# A nanobody interface with a Janthinobacterium phage ABA sandwich domain

The starting design is a 125-residue nanobody that sits with CDR2 and CDR3 against a strand edge and the C-terminal helix of its target, a phage ABA sandwich domain-containing protein from Janthinobacterium. All structures and binding changes described here are computed predictions, not observations.

Target sequence: MKNHENKIAANKRLAELLGWTNIAEVGGALVGTPPAGAAESRGQALVPDWMSDWAAAGLLVVEHRVDLEWSHDGQDVVAIINRSDMYGKFPVLLGDFSTPDEAARAAVVRAVTELVGCS

Starting binder sequence: EVQLVESGGGLVQPGGSLRLSCAASGFTFDEYVMSWVRQAPGKGLEWVATISGTGHLMYYVDSVKGRFTISRDNAKKSLYLQMNSLRAEDTAVYYCARDKSNKLRGKGPADIDHRGQGTLVTVSS

Modelled complex:
């Protein structure tokens, strides 16, 4: 279950940076109060599972213009921030994950987490 | 005590290259945003490049994009600036600066809590 714990920690950190509050793990999922301006009520909601769910991660990709690059040697996937004022590369080893999908989502989450934390 | 020591400056012809280094001590280096700032003769400070604590996210002023690369080695507690395609207007004293915030853009003098004594870069025929 270390992979699950790593996913929960990564999702929780990003949620905190995006303005989620009162975050708790319930039944293997994260629940919390959405940031101001969310379409939902002031009650609790599920935190998106960016680490496991392409529908969630895909919104991050589009919102933050994250590029994905697969290394020539086939060992890494790299999330890339390349905006007019900011640049960054966030490599993830494919061998550290069960699937390339998990690695790619992890790279996206790492990039967005640092971008939001530094903005 | 926080110490930042720049090196690698010198005289170079236009189109040439230099690599600046900054040795950091007295603080947990990887926890801080770091910047290179420069001061041309008779001018104020200009932020050249800023890098996140992890070294993965960088910001550059427009005039140096594509020519300068900021990097860091957290194991060696060192900050670097690779300067290529140097121009006369790059002539300045370059300072290694520790940032008291976690932000990369919108930098001003209030964001620096420590800087070194600087290293002079002269780009001249």
């Amino acid at each position: 279950m270390k992979n699950h714990e790593n996913k929960i920690a990564a999702n929780k950190r990003l949620a905190e940076l995006l303005g989620w509050t009162n975050i708790a793990e319930v039944g293997g999922a994260l629940v919390g109060t959405p940031p101001a301006g969310a379409a939902e009520s002031r009650g609790q909601a599920l935190v998106p599972d960016w680490m496991s769910d392409w529908a969630a991660a895909g919104l991050l990709v589009v919102e933050h213009r994250v590029d994905l690059e697969w290394s020539h040697d086939g060992q890494d996937v790299v999330a890339i921030i390349n905006r007019s004022d900011m640049y960054g590369k966030f490599p993830v080893l494919l061998g550290d994950f069960s699937t390339p999908d998990e690695a790619a989502r992890a790279a996206v989450v790492r990039a967005v987490t640092e971008l939001v934390g530094c903005s | 005590e926080v110490q930042l020591v720049e090196s690698g400056g010198g005289l170079v012809q236009p189109g040439g290259s230099l690599r600046l280094s900054c040795a950091a001590s007295g603080f947990t280096f990887d926890e801080y945003v770091m910047s290179w700032v420069r001061q041309a003769p008779g001018k104020g400070l200009e932020w050249v490049a800023t890098i996140s604590g992890t070294g993965h996210l960088m910001y550059y002023v427009d005039s140096v994009k594509g020519r300068f690369t900021i990097s860091r080695d957290n194991a060696k507690k060192s900050l670097y600036l690779q300067m290529n395609s140097l121009r006369a207007e790059d002539t300045a004293v370059y300072y290694c600066a520790r940032d008291k915030s976690n932000k990369l853009r919108g930098k001003g003098p209030a964001d620096i809590d420590h800087r070194g004594q600087g290293t002079l870069v002269t780009v001249s025929s």

Numbering is sequential along each chain and follows no antibody scheme. In CDR2, H56 and M58 form backbone hydrogen bonds with target K89 and Y87, while S52 and T54 hydrogen-bond to E114 on the target helix. Binder L57 lies between strands and helix. In CDR3, K103 and L104 hold the target's C-terminal end, and R105 forms a salt bridge with target D85. Each candidate is made from, and compared with, the best design so far, called the working design.

## The helix face and its neighbouring strands

T54G/L104I is flagged as probably binding far more loosely than the starting design. Binder T54 normally hydrogen-bonds to target E114, and L104 rests on target M86 and C118. The candidate cannot be placed reliably, perhaps because glycine removes a hydroxyl, isoleucine branches too near the backbone, or both.

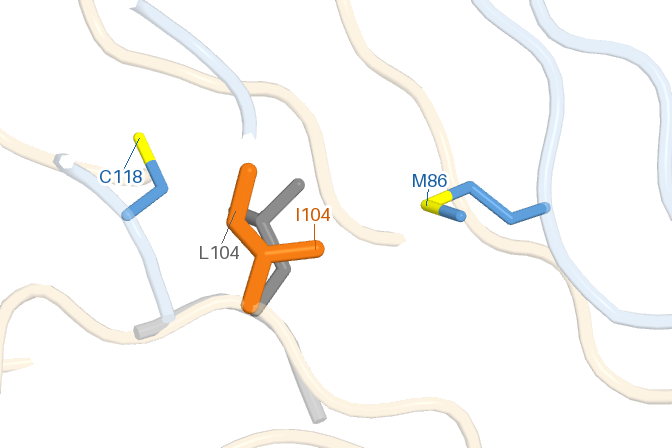
L104I beside target M86 and C118, with the old side chain gray, the new one orange and target residues blue. Throughout, dashed lines are the polar contacts of just the one model drawn; the text follows the consensus of the predictions, so the two can differ.

L57H/R105G reads as a probable large loss in affinity. Binder L57 occupies a mostly nonpolar site that includes target I81, F90 and L115, which plausibly suits histidine poorly. Glycine also removes the charge that pairs with target D85. No dependable pose emerges.

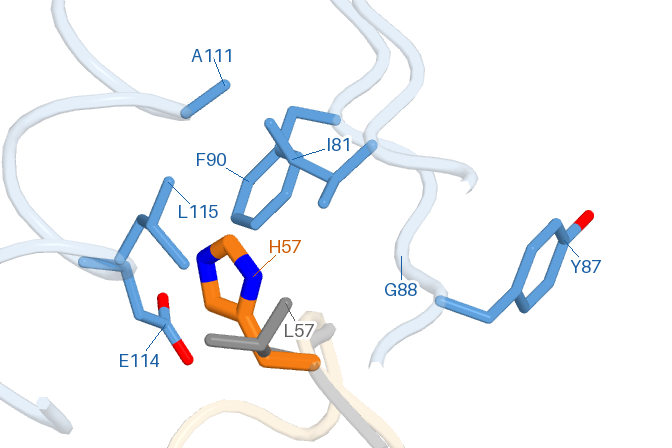
L57H, laid onto the earlier design's pose, among target I81, F90, E114 and L115.

Relative to the working design, T54H/L57Y shows a large predicted loss of affinity. Both original residues touch target E114, and two rings may crowd this part of the helix face, although the new arrangement is uncertain. The starting design is retained.

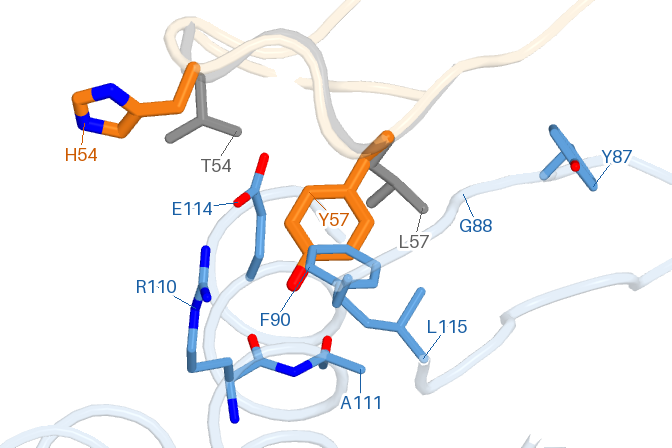
T54H/L57Y, laid onto the earlier design's pose, near target F90, R110, E114 and L115.

## The C-terminal end and the strand edge

D99L/N102K registers as probably tighter and becomes the working design. Neither residue at CDR3 position 99 contacts the target steadily, and position 102 only grazes target G117 and C118 before and after. The pair makes the loop more positive, but the contacts do not explain the gain.

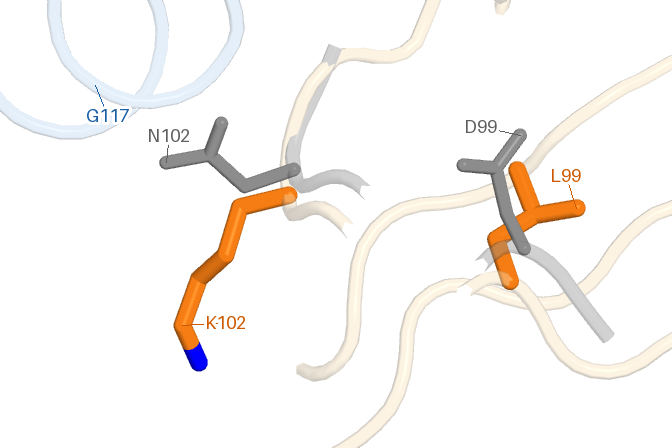
D99L/N102K, shown with target G117.

For H56N/K102N, the prediction is probably no real difference in affinity. Binder N56 keeps the backbone bond to target K89 and the contact with F90, while N102 hydrogen-bonds to the target G117 backbone. Binder Y60 and K65 gain contacts with target D85 and S84, respectively. These additions bring no evident net benefit, and the candidate is not adopted.

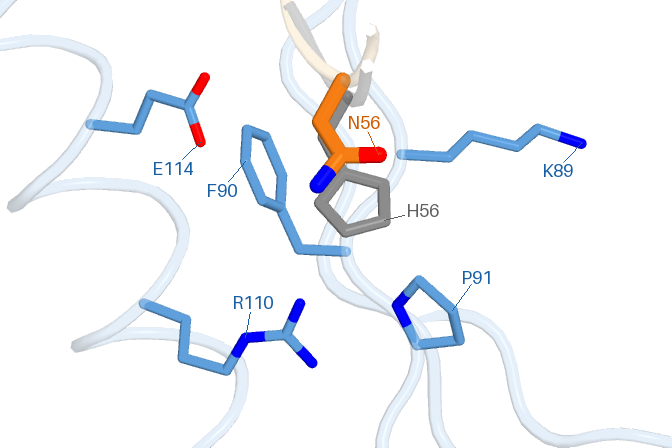
H56N beside target K89, F90 and P91.

Compared with the working design, the binder carrying H56Y/M58N shows a computed loss of affinity. Y56 still touches target F90 but loses the backbone bond to K89. N58 keeps its backbone bond to target Y87 but gives up methionine's packing there. Either change could loosen the hold on the strand.

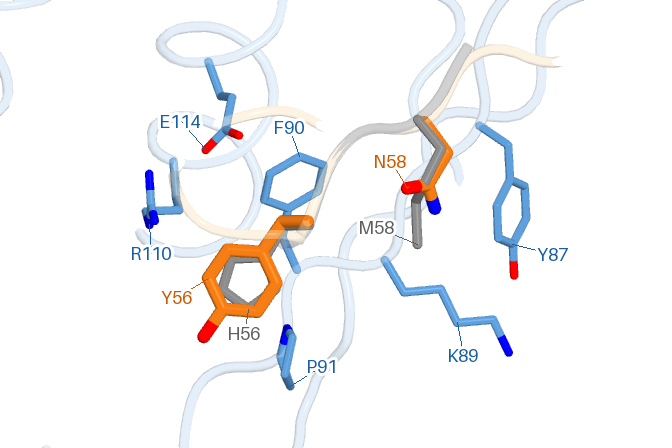
H56Y/M58N along target Y87, K89 and F90.

K102W/L104F is predicted to be far looser than the working design. Binder K102 only brushes the end of the target helix, whereas L104 both lies against target C118 and bonds to its backbone. Two aromatic groups may be too bulky here, though no reliable pose confirms this.

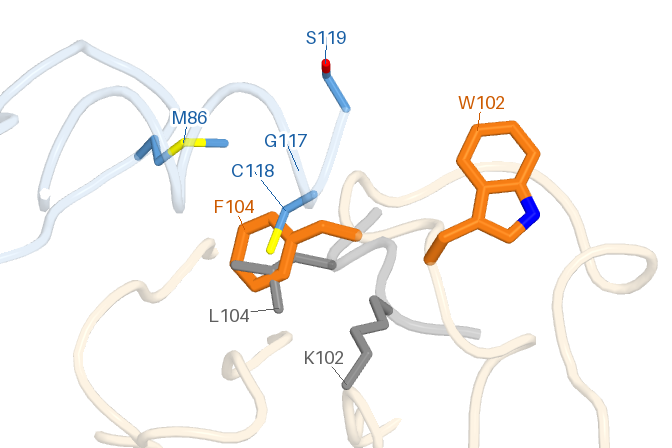
K102W/L104F near target M86, G117, C118 and S119.

## The D85 loop and its surroundings

Y59W/G106P reads as a probable gain in affinity and is carried forward. Where binder Y59 simply rests on target D85, W59 also hydrogen-bonds to it and reaches M86, as suits a broad ring with an NH donor. Binder Y60 gains a backbone bond to D85, while L57 loses contact with M86. Position 106 has no steady contact either way, but proline may stiffen CDR3, so the credit cannot be assigned.

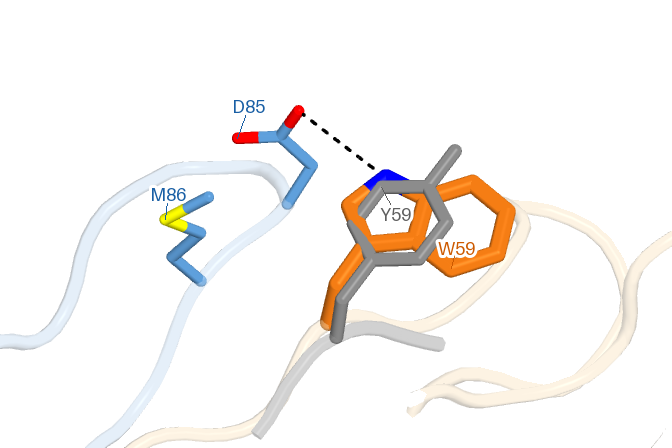
Y59W beside target D85 and M86.

Against this working design, L104F/R105Y shows a large modelled loss of affinity. Both original CDR3 residues lie on target M86, and R105 pairs with target D85. The new binding geometry is unresolved, but tyrosine cannot supply that charge and phenylalanine may not fit leucine's space.

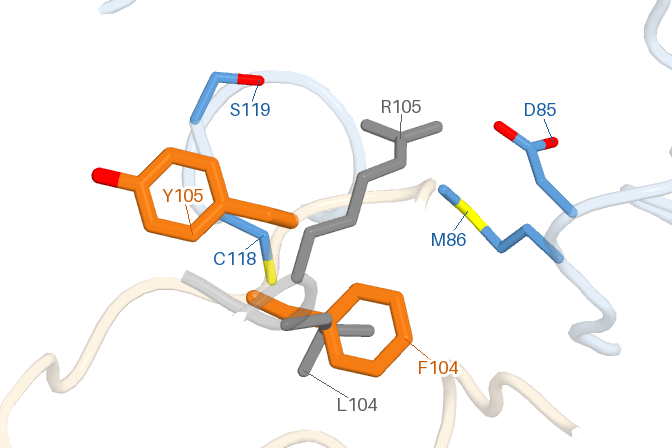
L104F/R105Y near target D85, M86, C118 and S119.

H56L/K103R is predicted to be about indistinguishable from the working design and is not kept. Binder L56 retains contact with target F90 without the K89 backbone bond. R103 only skims the target's terminus, where K103 hydrogen-bonds to the S119 backbone. Neither bond appears indispensable in this combination.

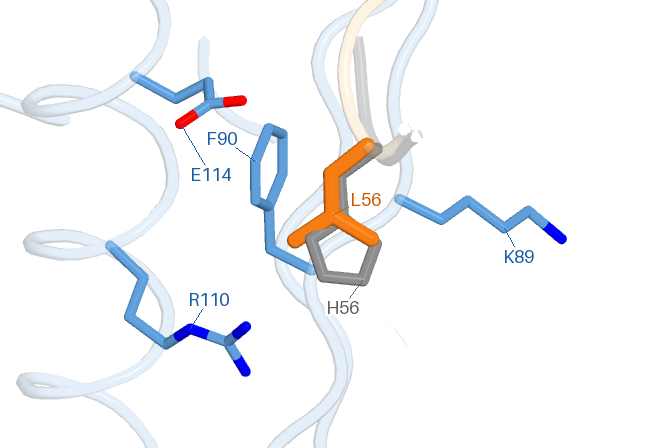
H56L with target K89, F90, R110 and E114.

For T54R/W59H, the expected result is a large loss in affinity. Binder R54 hardly reaches target E114, so an opposite charge does not appear to replace threonine's short hydrogen bond. H59 stays against target D85 and M86 but lacks tryptophan's hydrogen bond. Binder L57 regains its M86 contact, evidently without compensating.

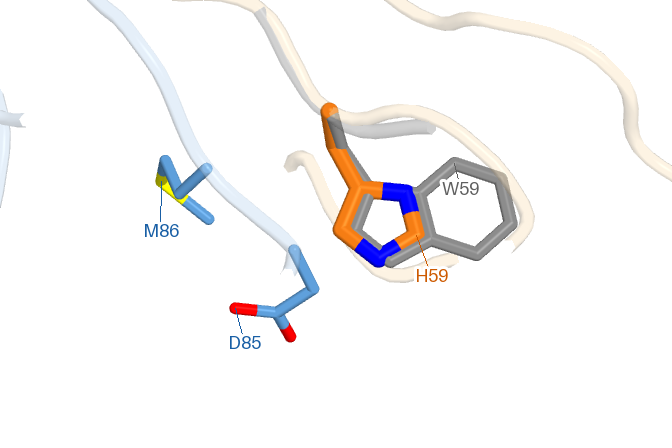
W59H beside target D85 and M86.

Relative to the working design, K102V/R105Y shows a large predicted drop in affinity. The complex has no well-defined pose. Binder K102 makes little contact, so removing the R105 salt bridge to target D85 is the more plausible cause, although it is not tested alone.

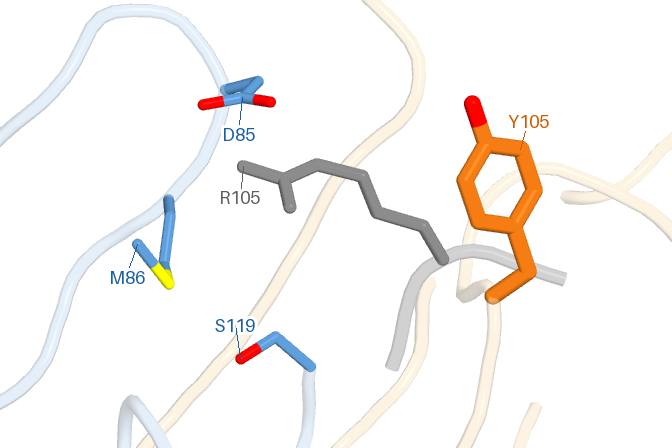
R105Y near target D85, M86 and S119.

W59Y/L104R is flagged as probably binding far more loosely. Tyrosine replaces the tryptophan that bonds to target D85, and arginine brings a charge to the nonpolar contact with target M86 and C118. This candidate cannot be positioned with confidence, whereas earlier designs with Y59 can, which casts suspicion on L104R.

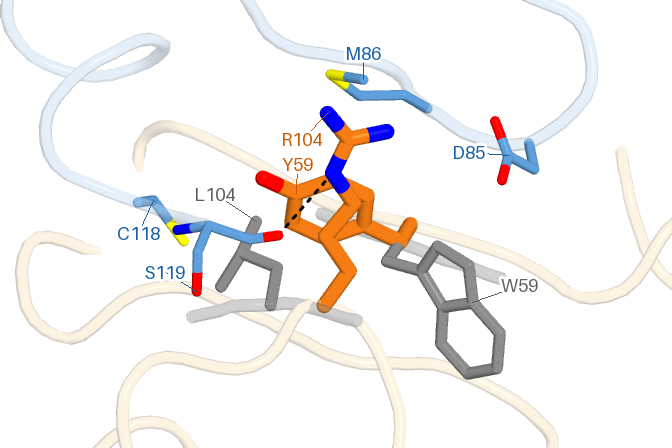
W59Y/L104R with target D85, M86, C118 and S119.

## Along the strand from M86 to F90

G53M/H56L reads as a probable gain in affinity and becomes the working design. Neither glycine nor methionine at CDR2 position 53 makes a lasting target contact. Binder L56 again touches target F90 and forgoes the K89 backbone bond. The contacts leave the gain unexplained, and since the earlier neutral H56L candidate also carries K103R, it does not isolate G53M.

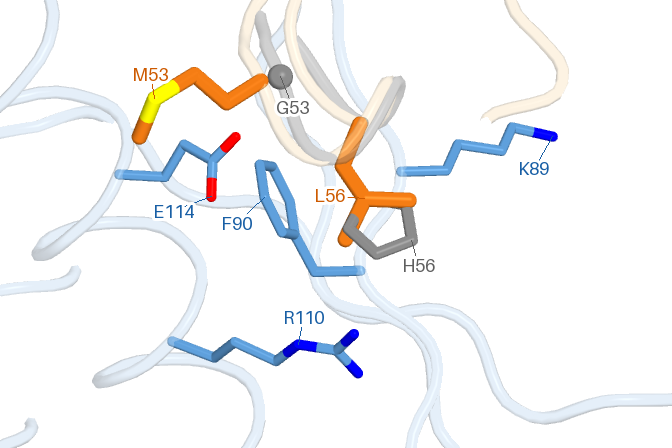
G53M/H56L near target K89, F90, R110 and E114.

Compared with this working design, M58T/L104F shows a large computed loss of affinity. Threonine may be too short to cover target Y87 as methionine does, and phenylalanine again enlarges the side chain facing target M86 and C118. As with every L104F candidate, the pose is uncertain.

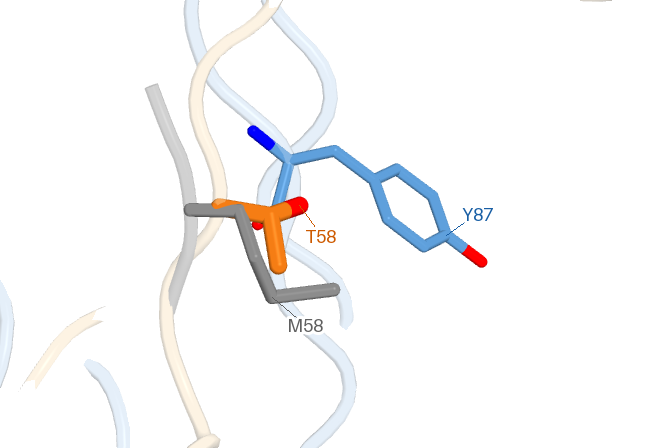
M58T beside target Y87.

L104I/R105M is predicted to be far looser than the working design. Isoleucine keeps leucine's nonpolar character but alters its shape at target C118, while methionine offers a long chain without the charge for target D85. No trustworthy pose results, suggesting that hydrophobicity alone is insufficient for this pair.

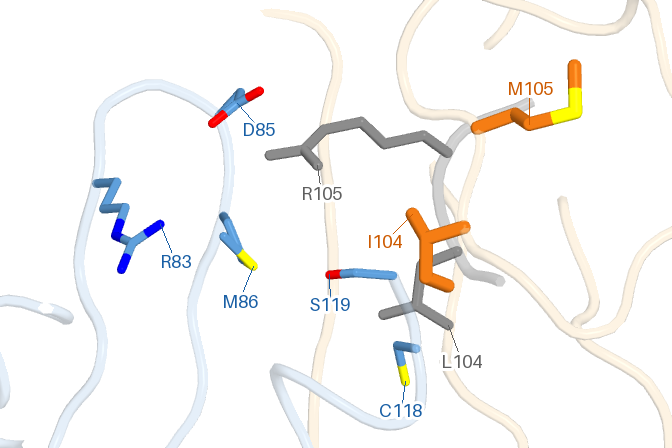
L104I/R105M near target R83, D85, M86 and C118.

For M58Y/K103T, the prediction is a large loss in affinity. Binder Y58 preserves the backbone bond and packing with target Y87 and adds G88. However, T103 loses the hydrogen bond to target S119, and binder W59 loses contact with target M86. The wider contact at position 58 may come at its neighbour's expense.

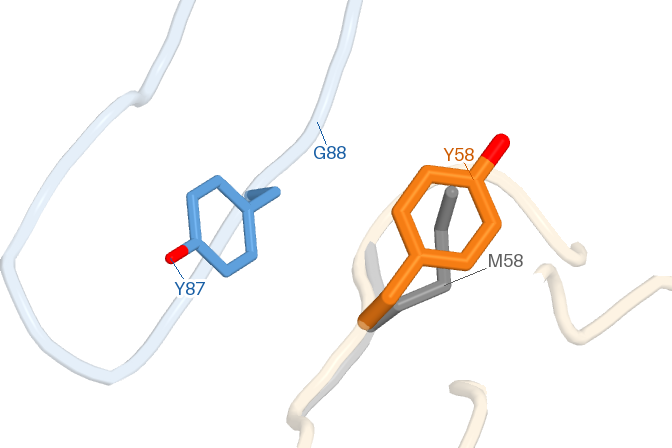
M58Y beside target Y87 and G88.

Relative to the working design, L56N/W59S shows a modelled loss of affinity. Binder N56 restores the backbone bond to target K89, but S59 trades tryptophan's packing for a bond to the target D85 backbone. Binder Y60 loses its D85 bond, and R105 exchanges its salt bridge and M86 contact for a bond to the D85 backbone. The large ring may therefore help organize nearby contacts.

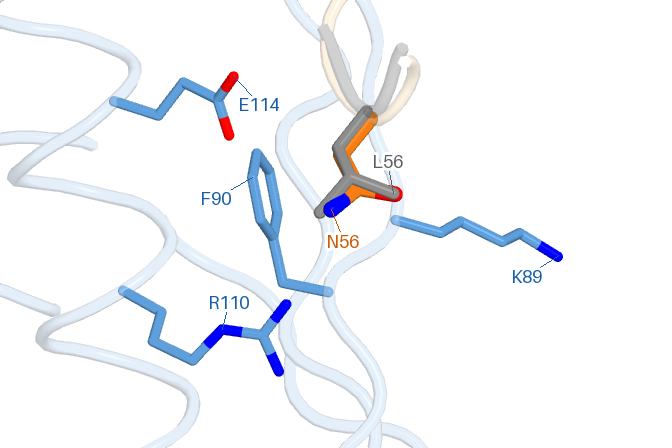
L56N with target K89, F90, R110 and E114.

## The interface as a whole

The best design carries G53M/H56L/Y59W/D99L/N102K/G106P. It is predicted to bind far better than the starting design, and its interface is modelled with confidence.

Final binder sequence: EVQLVESGGGLVQPGGSLRLSCAASGFTFDEYVMSWVRQAPGKGLEWVATISMTGLLMWYVDSVKGRFTISRDNAKKSLYLQMNSLRAEDTAVYYCARLKSKKLRPKGPADIDHRGQGTLVTVSS

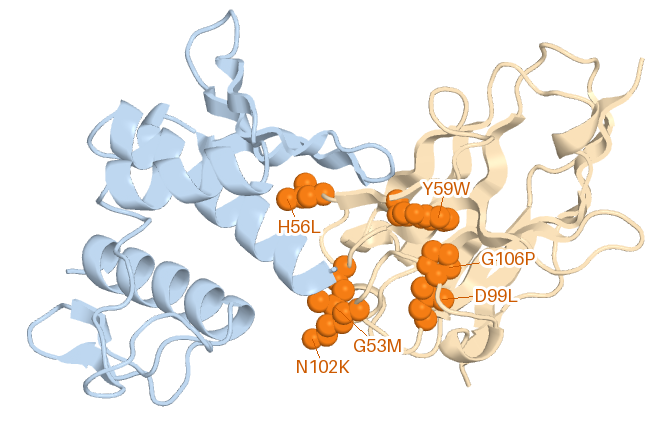
The final complex, with the target pale blue, the binder pale orange and side chains that differ from the start as orange spheres.

The predictions favor a binder with leucine at 57, between the target's strands and helix, and at 104, against target M86 and C118. Around these, they favor small hydroxyl side chains at binder positions 52 and 54 for target E114, methionine at 58 for Y87, and tryptophan at 59 with arginine at 105 for D85 and M86. Backbone bonds from binder M58, Y60 and L104, together with contacts from K65 and K103, complete the interface.

Binder position 56 is more permissive, accommodating histidine, asparagine or leucine against target F90. M53, L99, K102 and P106 accompany predicted gains despite little direct contact. The predictions disfavor rings at 57, replacing the threonine at 54 or the methionine at 58, shrinking 59, removing the charge at 105, and every replacement tried at 104, even isoleucine. Because all mutations come in pairs, these single-position preferences remain inferences.